A helical minibinder on a bacterial endonuclease: sixteen steps across one interface

The target is an endonuclease from bacteria, an enzyme of the class that cuts nucleic acids within the strand. The surface covered here is mostly helical. One stretch, from Leu114 to Glu130, offers small and greasy residues (Ala122, Leu126) among charged ones (Glu115, Glu119, Lys125, Glu130). Beside it, a strand contributes Lys107, Arg110 and Thr112.

Target sequence: MNKKFIQLAKDRNLLYRGGFLPYNPTLLEHARNLRKHATPEERKLWKFLKSLPIRVLRQRPIDHYIVDFYIPAQNTVIEIDGGQHFSEVGKQMDSTRTKTLELYDLKVLRYTNLEIISEFDAVCKLLYSEFALDR

The binder is a minibinder of 92 residues. Its third and fourth helices face the target. At the outset, Ala57, Glu58, Val60 and Ser61 lined the contact on helix 3, and Lys74, Ile77, Arg78, Phe81, Arg85, Arg88 and Lys89 lined it on helix 4.

Starting binder sequence: DLRERARRFFRKAKEHLEKGGSEESAEEAEREVMKLLDKLPPGEIEEFLVRLIRYLAEYVSEKTPNPEFRDALKRFIRFLFRVLRRIRKAAQ

This is the structural model for those sequences.
């Protein structure tokens, strides 16, 4: 087990078990609910990600957050930023969220709902390249 | 004309990133595109960025010969998305 993650779990009151990143187990029910009630943009991106030969987990608790998509083999999180996060408070919370996730050595990729709607082909091509498929 | 400007910049950026294939070469491409955007009429900036992103994304999803070039290209595309977001937000 990673010594840094052991300390983070202690300091942040998280469950840390082999094979998982530290997380708040009280989020598990909410994560299940989010998987059942995915937004149209989440469903669209999920459909594409499922077509790739990688293991992708959706609505995964990490730390005190639930991330939209997690790719364990690549230490990568993909987040779809909702329209409600254009306020200054939402921007600060997104920055804190990203910095926290980076403590776990995660790369965080963010796309807006508009990009999923309007620039989807480009997003897909970039993600295809990101996951080290022989391209 | 705008389509041709985007295609011309795409070719130039591709050649530059292929030679360097590093974080430094991506930073140079970022500076060069910002210089070009400063010269474009404001109403053309969004369309230019969308076209450039599409050309680069198509290329990066195809065959690229080495990881450093691919990483530099992906970094540059992510930079272009950040600029596009700012342009779109300012138009609201």
């Amino acid at each position: 087990m990673n010594k840094k993650f052991i300390q983070l779990a202690k300091d942040r009151n998280l469950l840390y078990r082999g094979g998982f990143l530290p997380y708040n187990p009280t989020l598990l029910e909410h994560a299940r609910n989010l998987r059942k009630h995915a937004t149209p943009e989440e469903r669209k991106l999920w459909k594409f990600l499922k077509s790739l030969p990688i293991r992708v987990l959706r609505q995964r608790p990490i730390d005190h957050y639930i991330v939209d998509f997690y790719i364990p083999a690549q230490n990568t999180v993909i987040e779809i930023d909702g329209g409600q996060h254009f306020s200054e408070v939402g921007k600060q919370m997104d920055s804190t969220r990203t910095k926290t996730l980076e403590l776990y050595d995660l790369k965080v990729l963010r796309y807006t709902n508009l990009e999923i709607i309007s620039e989807f082909d480009a997003v897909c091509k970039l993600l295809y390249s990101e996951f080290a498929l022989d391209r | 004309d705008l389509r041709e400007r985007a295609r011309r910049f795409f070719r130039k950026a591709k050649e530059h990133l292929e030679k360097g294939g590093s974080e430094e070469s991506a930073e140079e491409a970022e500076r060069e595109v910002m210089k070009l955007l400063d010269k474009l009429p404001p109403g053309e900036i969004e369309e230019f960025l969308v076209r450039l992103i599409r050309y680069l994304a198509e290329y990066v999803s195809e065959k690229t010969p080495n990881p450093e070039f691919r990483d530099a290209l992906k970094r540059f595309i992510r930079f272009l998305f950040r600029v596009l977001r700012r342009i779109r937000k300012a138009a609201q």

All structures and effects on binding described here were computed; none was measured in an experiment. Each step was compared with the baseline, meaning the best design up to that point.

1. The p.Val60Leu variant of the binder was predicted to keep its affinity. The residue sits on helix 3, where Val60 rested against the target's Ser129. Leucine kept that contact and added one with the target's Leu126. The longer greasy side chain found a suitable partner, but the extra contact was apparently too minor to matter. The baseline kept valine.

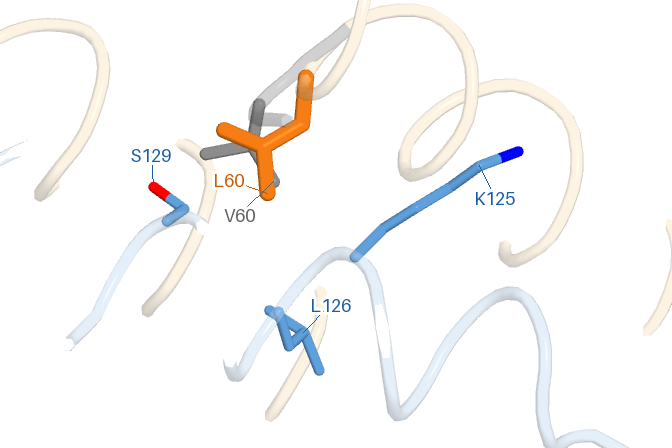
Close-up of p.Val60Leu, with the old side chain in gray, the new one in orange and the target's Lys125, Leu126 and Ser129 in blue. The close-ups each come from a single predicted structure, whose polar contacts are dashed; the text follows the consensus of the predictions, so the two can differ.

2. After p.Asn66Thr, the predicted affinity for the target was about the same. Position 66 lies in the loop joining helices 3 and 4. Neither the asparagine nor the threonine made a lasting contact with the target. Exchanging one small polar residue for another away from the contact surface probably left little to gain or lose. Asparagine stayed in the baseline.

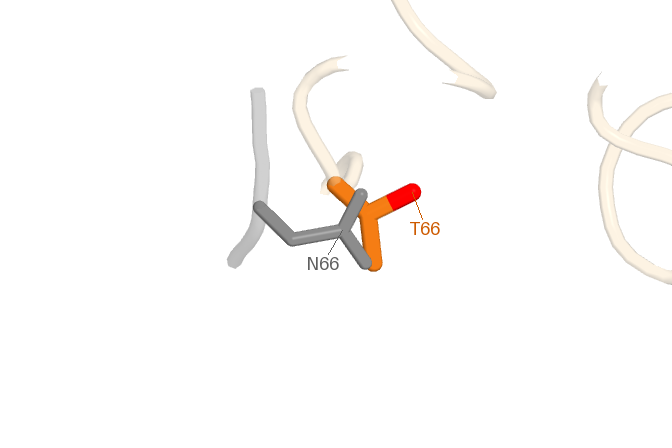
Close-up of p.Asn66Thr, where no target residue lies near enough to be drawn.

3. Adding p.Val50Ala/p.Lys89Ala to the binder should make binding tighter, according to the predictions. Position 50, on helix 3, only grazed the target's Glu119 before and after. On helix 4, Lys89 had sat near the target's Lys91, two positive charges together; Ala89 instead rested against the target's Phe86. The binder's Glu58, already in a salt bridge with the target's Lys125, also came to lie against it. Relief of the repulsion at position 89 may have helped, but the two mutations were not tested apart. Both entered the baseline.

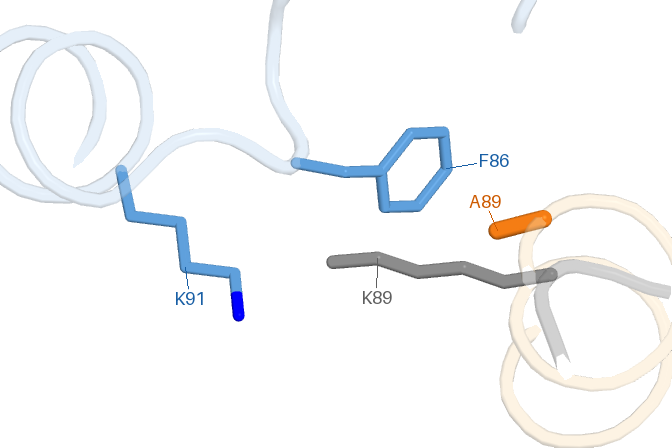
Close-up of p.Lys89Ala, with the target's Phe86 and Lys91.

4. It seems that p.Ser61Glu/p.Phe81His, when placed in the baseline, was highly unfavorable to predicted binding. Ser61, on helix 3, had lain against the target's Lys125. Phe81, on helix 4, had covered Glu115, Glu119 and Leu126 of the target. The model gave no reliable placement for the variant, so its new contacts cannot be read. Histidine is smaller and more polar than phenylalanine, and may have been a poorer partner for Leu126, though the share of each mutation is unknown. Neither was kept.

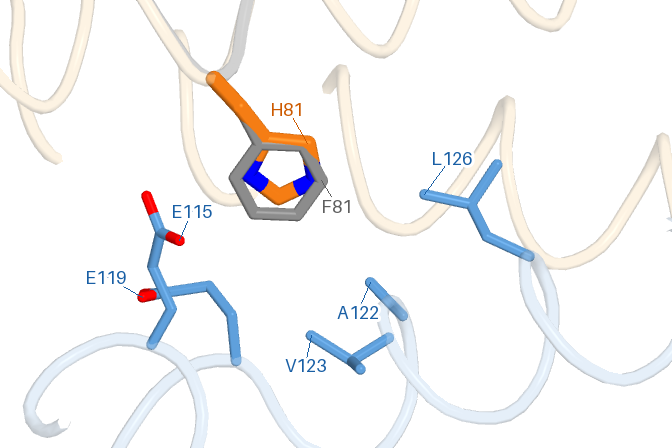
Close-up of p.Phe81His, the variant laid onto the earlier design's pose, with the target's Glu115, Glu119, Ala122, Val123 and Leu126.

5. If the binder takes on p.Pro65Met, its engagement with the target will likely be enhanced. Position 65 is in the loop between helices 3 and 4. Proline had no lasting contact there, and methionine made only a glancing one with the target's Asp134. The clearer change was on helix 4, where the binder's Arg78 formed a salt bridge with the target's Glu130. That pairing of opposite charges may account for the gain, although the contacts do not show how the loop mutation brought it about. Met65 joined the baseline.

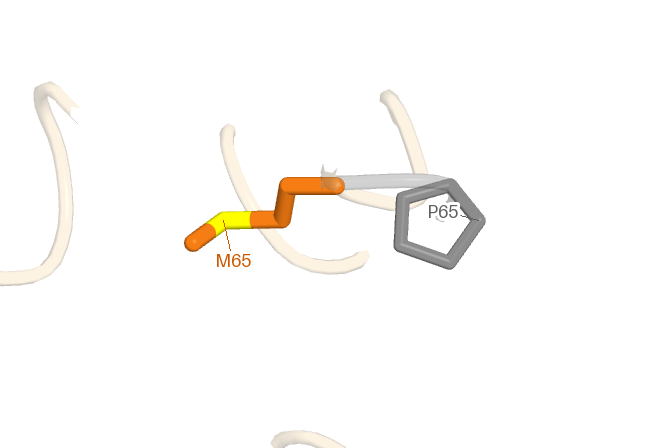
Close-up of p.Pro65Met, where no target residue lies near enough to be drawn.

6. The predicted affinity of the p.Arg85Met variant, set against the baseline, came out far behind. Arg85, on helix 4, had lain against Phe86, Thr112 and Glu115 of the target, with a salt bridge to Glu115 and a hydrogen bond to the backbone of Arg110. The variant had no dependable modelled pose. Methionine is uncharged and cannot form the salt bridge, which probably explains much of the loss. The baseline retained arginine.

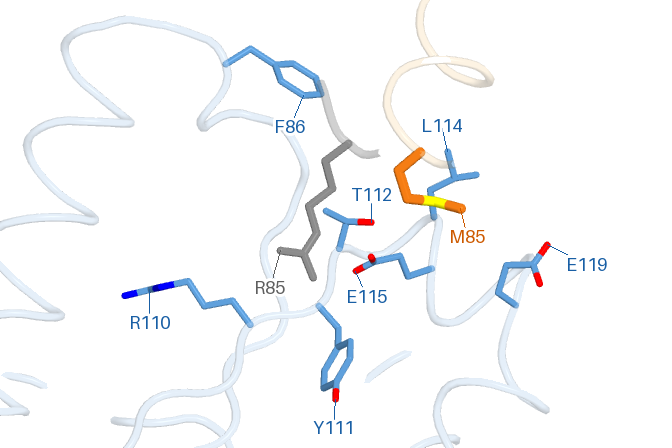
Close-up of p.Arg85Met, with the target's Phe86, Arg110, Tyr111, Thr112, Leu114, Glu115 and Glu119.

7. The p.Ala57Gln variant of the binder was predicted to lose a great deal of affinity. Ala57, on helix 3, had rested against the target's Ala122, one small apolar residue against another. With glutamine the model no longer placed the binder with any confidence, so no replacement contact can be described. The side chain was probably too large and too polar for a spot matched to alanine. Ala57 remained.

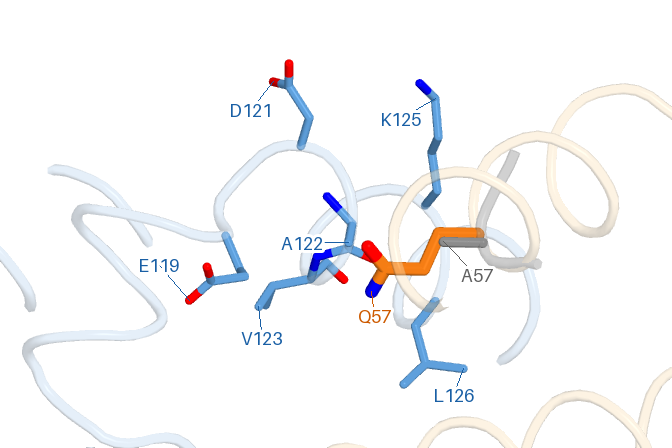
Close-up of p.Ala57Gln, the variant laid onto the earlier design's pose, with the target's Glu119, Asp121, Ala122, Val123, Lys125 and Leu126.

8. After p.Ile53Val, the predicted affinity for the target was much lower. Position 53 is on helix 3, at the margin of the contact. Isoleucine had merely brushed the target's Ala122, and valine, slightly smaller and equally greasy, did the same. The contacts therefore do not explain so large a drop. Isoleucine stayed in the baseline.

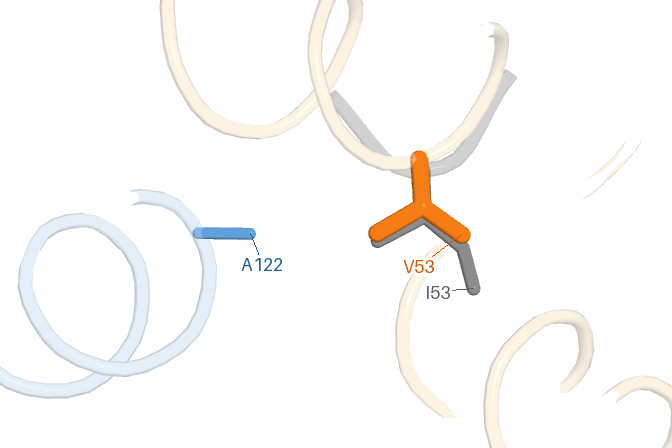
Close-up of p.Ile53Val, with the target's Ala122.

9. Adding p.Arg54Gln to the binder should make binding tighter, by the same kind of prediction. Arg54, on helix 3, had no lasting contact with the target. Gln54 formed a hydrogen bond with the target's Asp121 and lay against it. In exchange, the binder's Glu58 lost its salt bridge with the target's Lys125. The new polar contact presumably outweighed that loss. Gln54 was carried forward in the baseline.

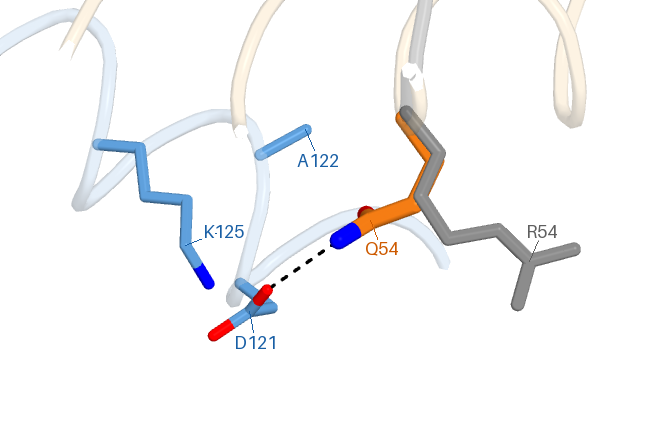
Close-up of p.Arg54Gln, with the target's Asp121, Ala122 and Lys125.

10. It seems that p.Leu40Val/p.Lys74Ile, when placed in the baseline, was highly unfavorable to predicted binding. Leu40, in a loop, touched nothing on the target, and neither did Val40. Lys74, on helix 4, had lain against Leu126 and Ser129 of the target and formed a salt bridge with Glu130. Ile74 still touched all three but gave up the salt bridge. Nearby, the binder's Arg70 left Leu133 and Asp134 for Ser129, including a hydrogen bond to its backbone; Pro67 lost Asp134; and Gln54 gained a hydrogen bond to the backbone of Ala122. Losing the positive charge opposite Glu130 may have been costly, but the paired mutation at position 40 prevents a firm assignment. Neither was kept.

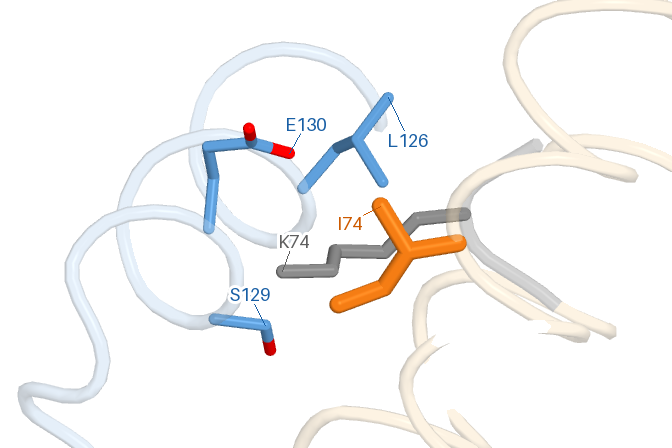
Close-up of p.Lys74Ile, with the target's Leu126, Ser129 and Glu130.

11. If the binder takes on p.Val33Ala, its engagement with the target will likely be severely impaired. Position 33 lies on helix 2, and neither valine nor alanine had a lasting contact with the target. The only recorded difference was at Phe81 of the binder, which no longer touched the target's Val123. One lost contact seems too little to explain a fall of this size, so the cause remains open. Val33 was retained.

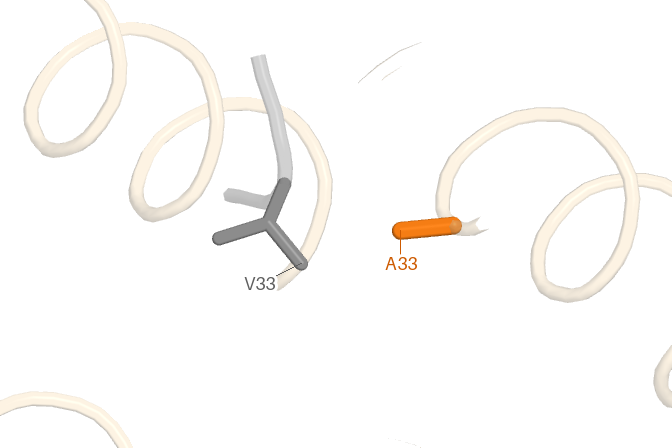
Close-up of p.Val33Ala, the old binder laid onto the new pose, where no target residue lies near enough to be drawn.

12. The predicted affinity of the p.Glu58Pro variant, set against the baseline, came out behind. Glu58, on helix 3, had lain against the target's Lys125, though close to the like-charged Asp121. Pro58 scarcely met Lys125. The binder's Ala57 and Val60 moved onto Lys125, and Val60 also reached Leu126, but Gln54 lost its hydrogen bond with Asp121, and Pro67 and Arg70 lost their contacts with Asp134. Proline has no charge to attract Lys125, which may be part of the cost. Glutamate stayed.

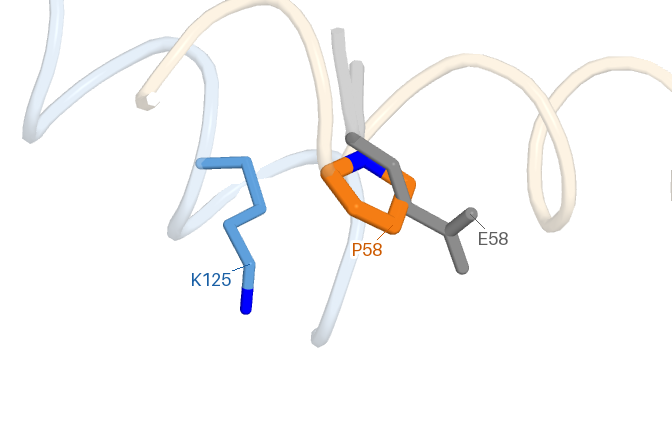
Close-up of p.Glu58Pro, with the target's Lys125.

13. The p.Ile87Val variant of the binder was predicted to keep its affinity. Position 87 is on helix 4 but had no lasting contact with the target, with either side chain. Isoleucine and valine are both greasy and close in size, so a small effect is unsurprising. The baseline kept isoleucine.

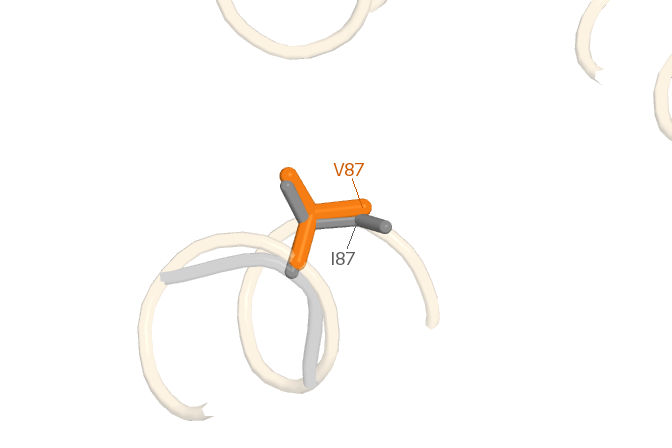
Close-up of p.Ile87Val, where no target residue lies near enough to be drawn.

14. After p.Arg70Tyr, the predicted affinity for the target was much lower. Arg70, on helix 4, had lain against Leu133 and Asp134 of the target and formed a salt bridge with Asp134. The variant's pose was too uncertain to show what tyrosine would touch. Tyrosine brings an aromatic ring but no positive charge, so the loss of attraction to Asp134 is a likely reason. Arg70 was retained.

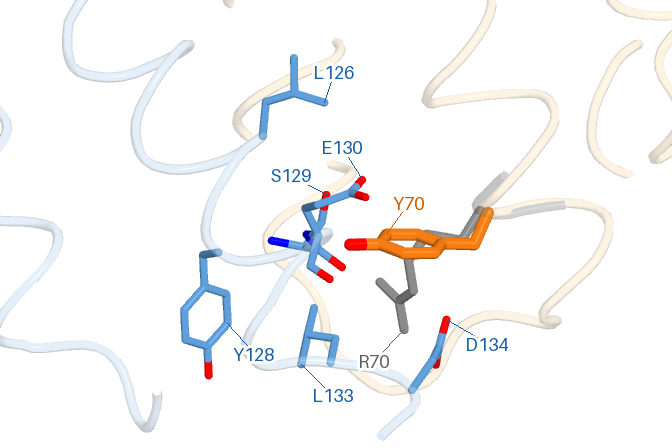
Close-up of p.Arg70Tyr, the variant laid onto the earlier design's pose, with the target's Leu126, Tyr128, Ser129, Glu130, Leu133 and Asp134.

15. Adding p.Arg88Lys to the binder should make binding much weaker, the predictions indicated. Arg88, on helix 4, had rested against the target's Leu114 and formed a salt bridge with Glu119. Lys88 kept the first contact and lost the second. Because lysine is also positively charged, charge alone was evidently not enough; the larger arginine seems to have suited this place better. The baseline kept arginine.

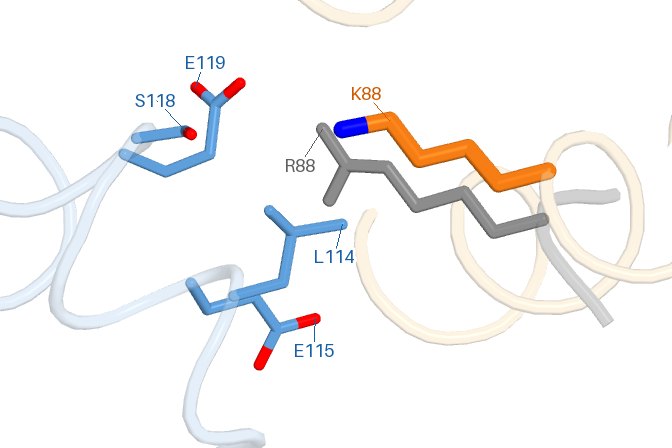
Close-up of p.Arg88Lys, with the target's Leu114, Glu115, Ser118 and Glu119.

16. It seems that p.Ala57Asp, when placed in the baseline, was highly unfavorable to predicted binding. This was the same helix 3 position, facing the target's Ala122, that had been tried with glutamine. Again the model offered no trustworthy pose. Aspartate, like glutamine, is larger and more polar than alanine, which probably explains why neither suited the site. Ala57 stayed.

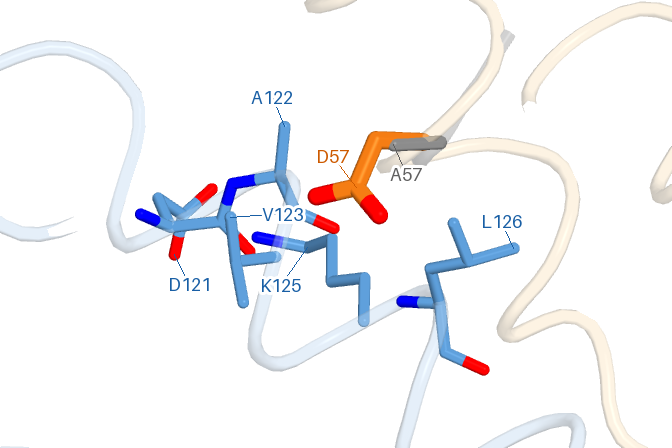
Close-up of p.Ala57Asp, the variant laid onto the earlier design's pose, with the target's Asp121, Ala122, Val123, Lys125 and Leu126.

The best design overall was therefore the baseline reached at step 9, carrying p.Val50Ala/p.Arg54Gln/p.Pro65Met/p.Lys89Ala. Its predicted affinity was far higher than that of the starting binder.

Best binder sequence: DLRERARRFFRKAKEHLEKGGSEESAEEAEREVMKLLDKLPPGEIEEFLARLIQYLAEYVSEKTMNPEFRDALKRFIRFLFRVLRRIRAAAQ

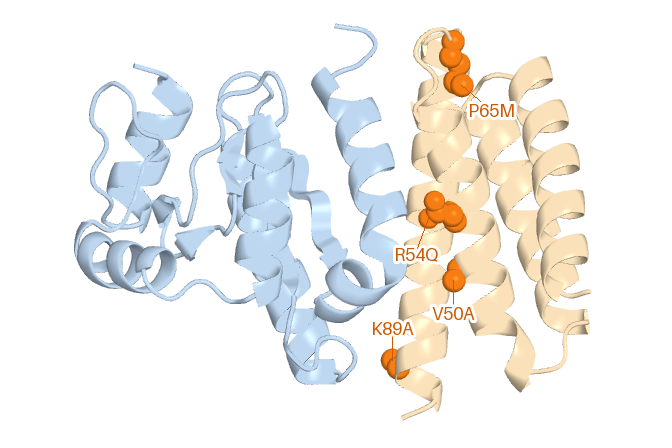
The whole complex, with the target in pale blue, the binder in pale orange and the side chains that differ from the start as orange spheres.

What this target wants from a binder, as far as the predictions show, is a helical face that alternates positive charge with small or greasy residues. They favor arginine at binder positions 70, 85 and 88, opposite the target's Asp134, Glu115 and Glu119. Tyrosine at 70, methionine at 85 and even lysine at 88 were each expected to cost much affinity. Lysine at 74, facing Glu130, looks valuable too, though its replacement was tested only together with another mutation.

Position 57 calls for something small and apolar against Ala122; both larger, polar substitutes fared badly. Phenylalanine at 81 covers Leu126 and its neighbors and is best left alone, with the caution that its only substitute came paired with a change at 61. Position 60 accepted either valine or leucine. Glutamine at 54 is favored for its contact with Asp121, and glutamate at 58 over proline.

At position 89, alanine beside Phe86 appears preferable to a lysine near Lys91, although that change arrived with another at 50. In the loop, methionine at 65 was favored over proline for reasons only partly visible.

The predictions advise against removing positive charge opposite the target's acidic residues, and against bulky polar groups facing Ala122. They also advise care with greasy residues that hardly touch the target: trimming Ile53 or Val33 was predicted to be very costly, while trimming Ile87 was not, and the contacts do not say why.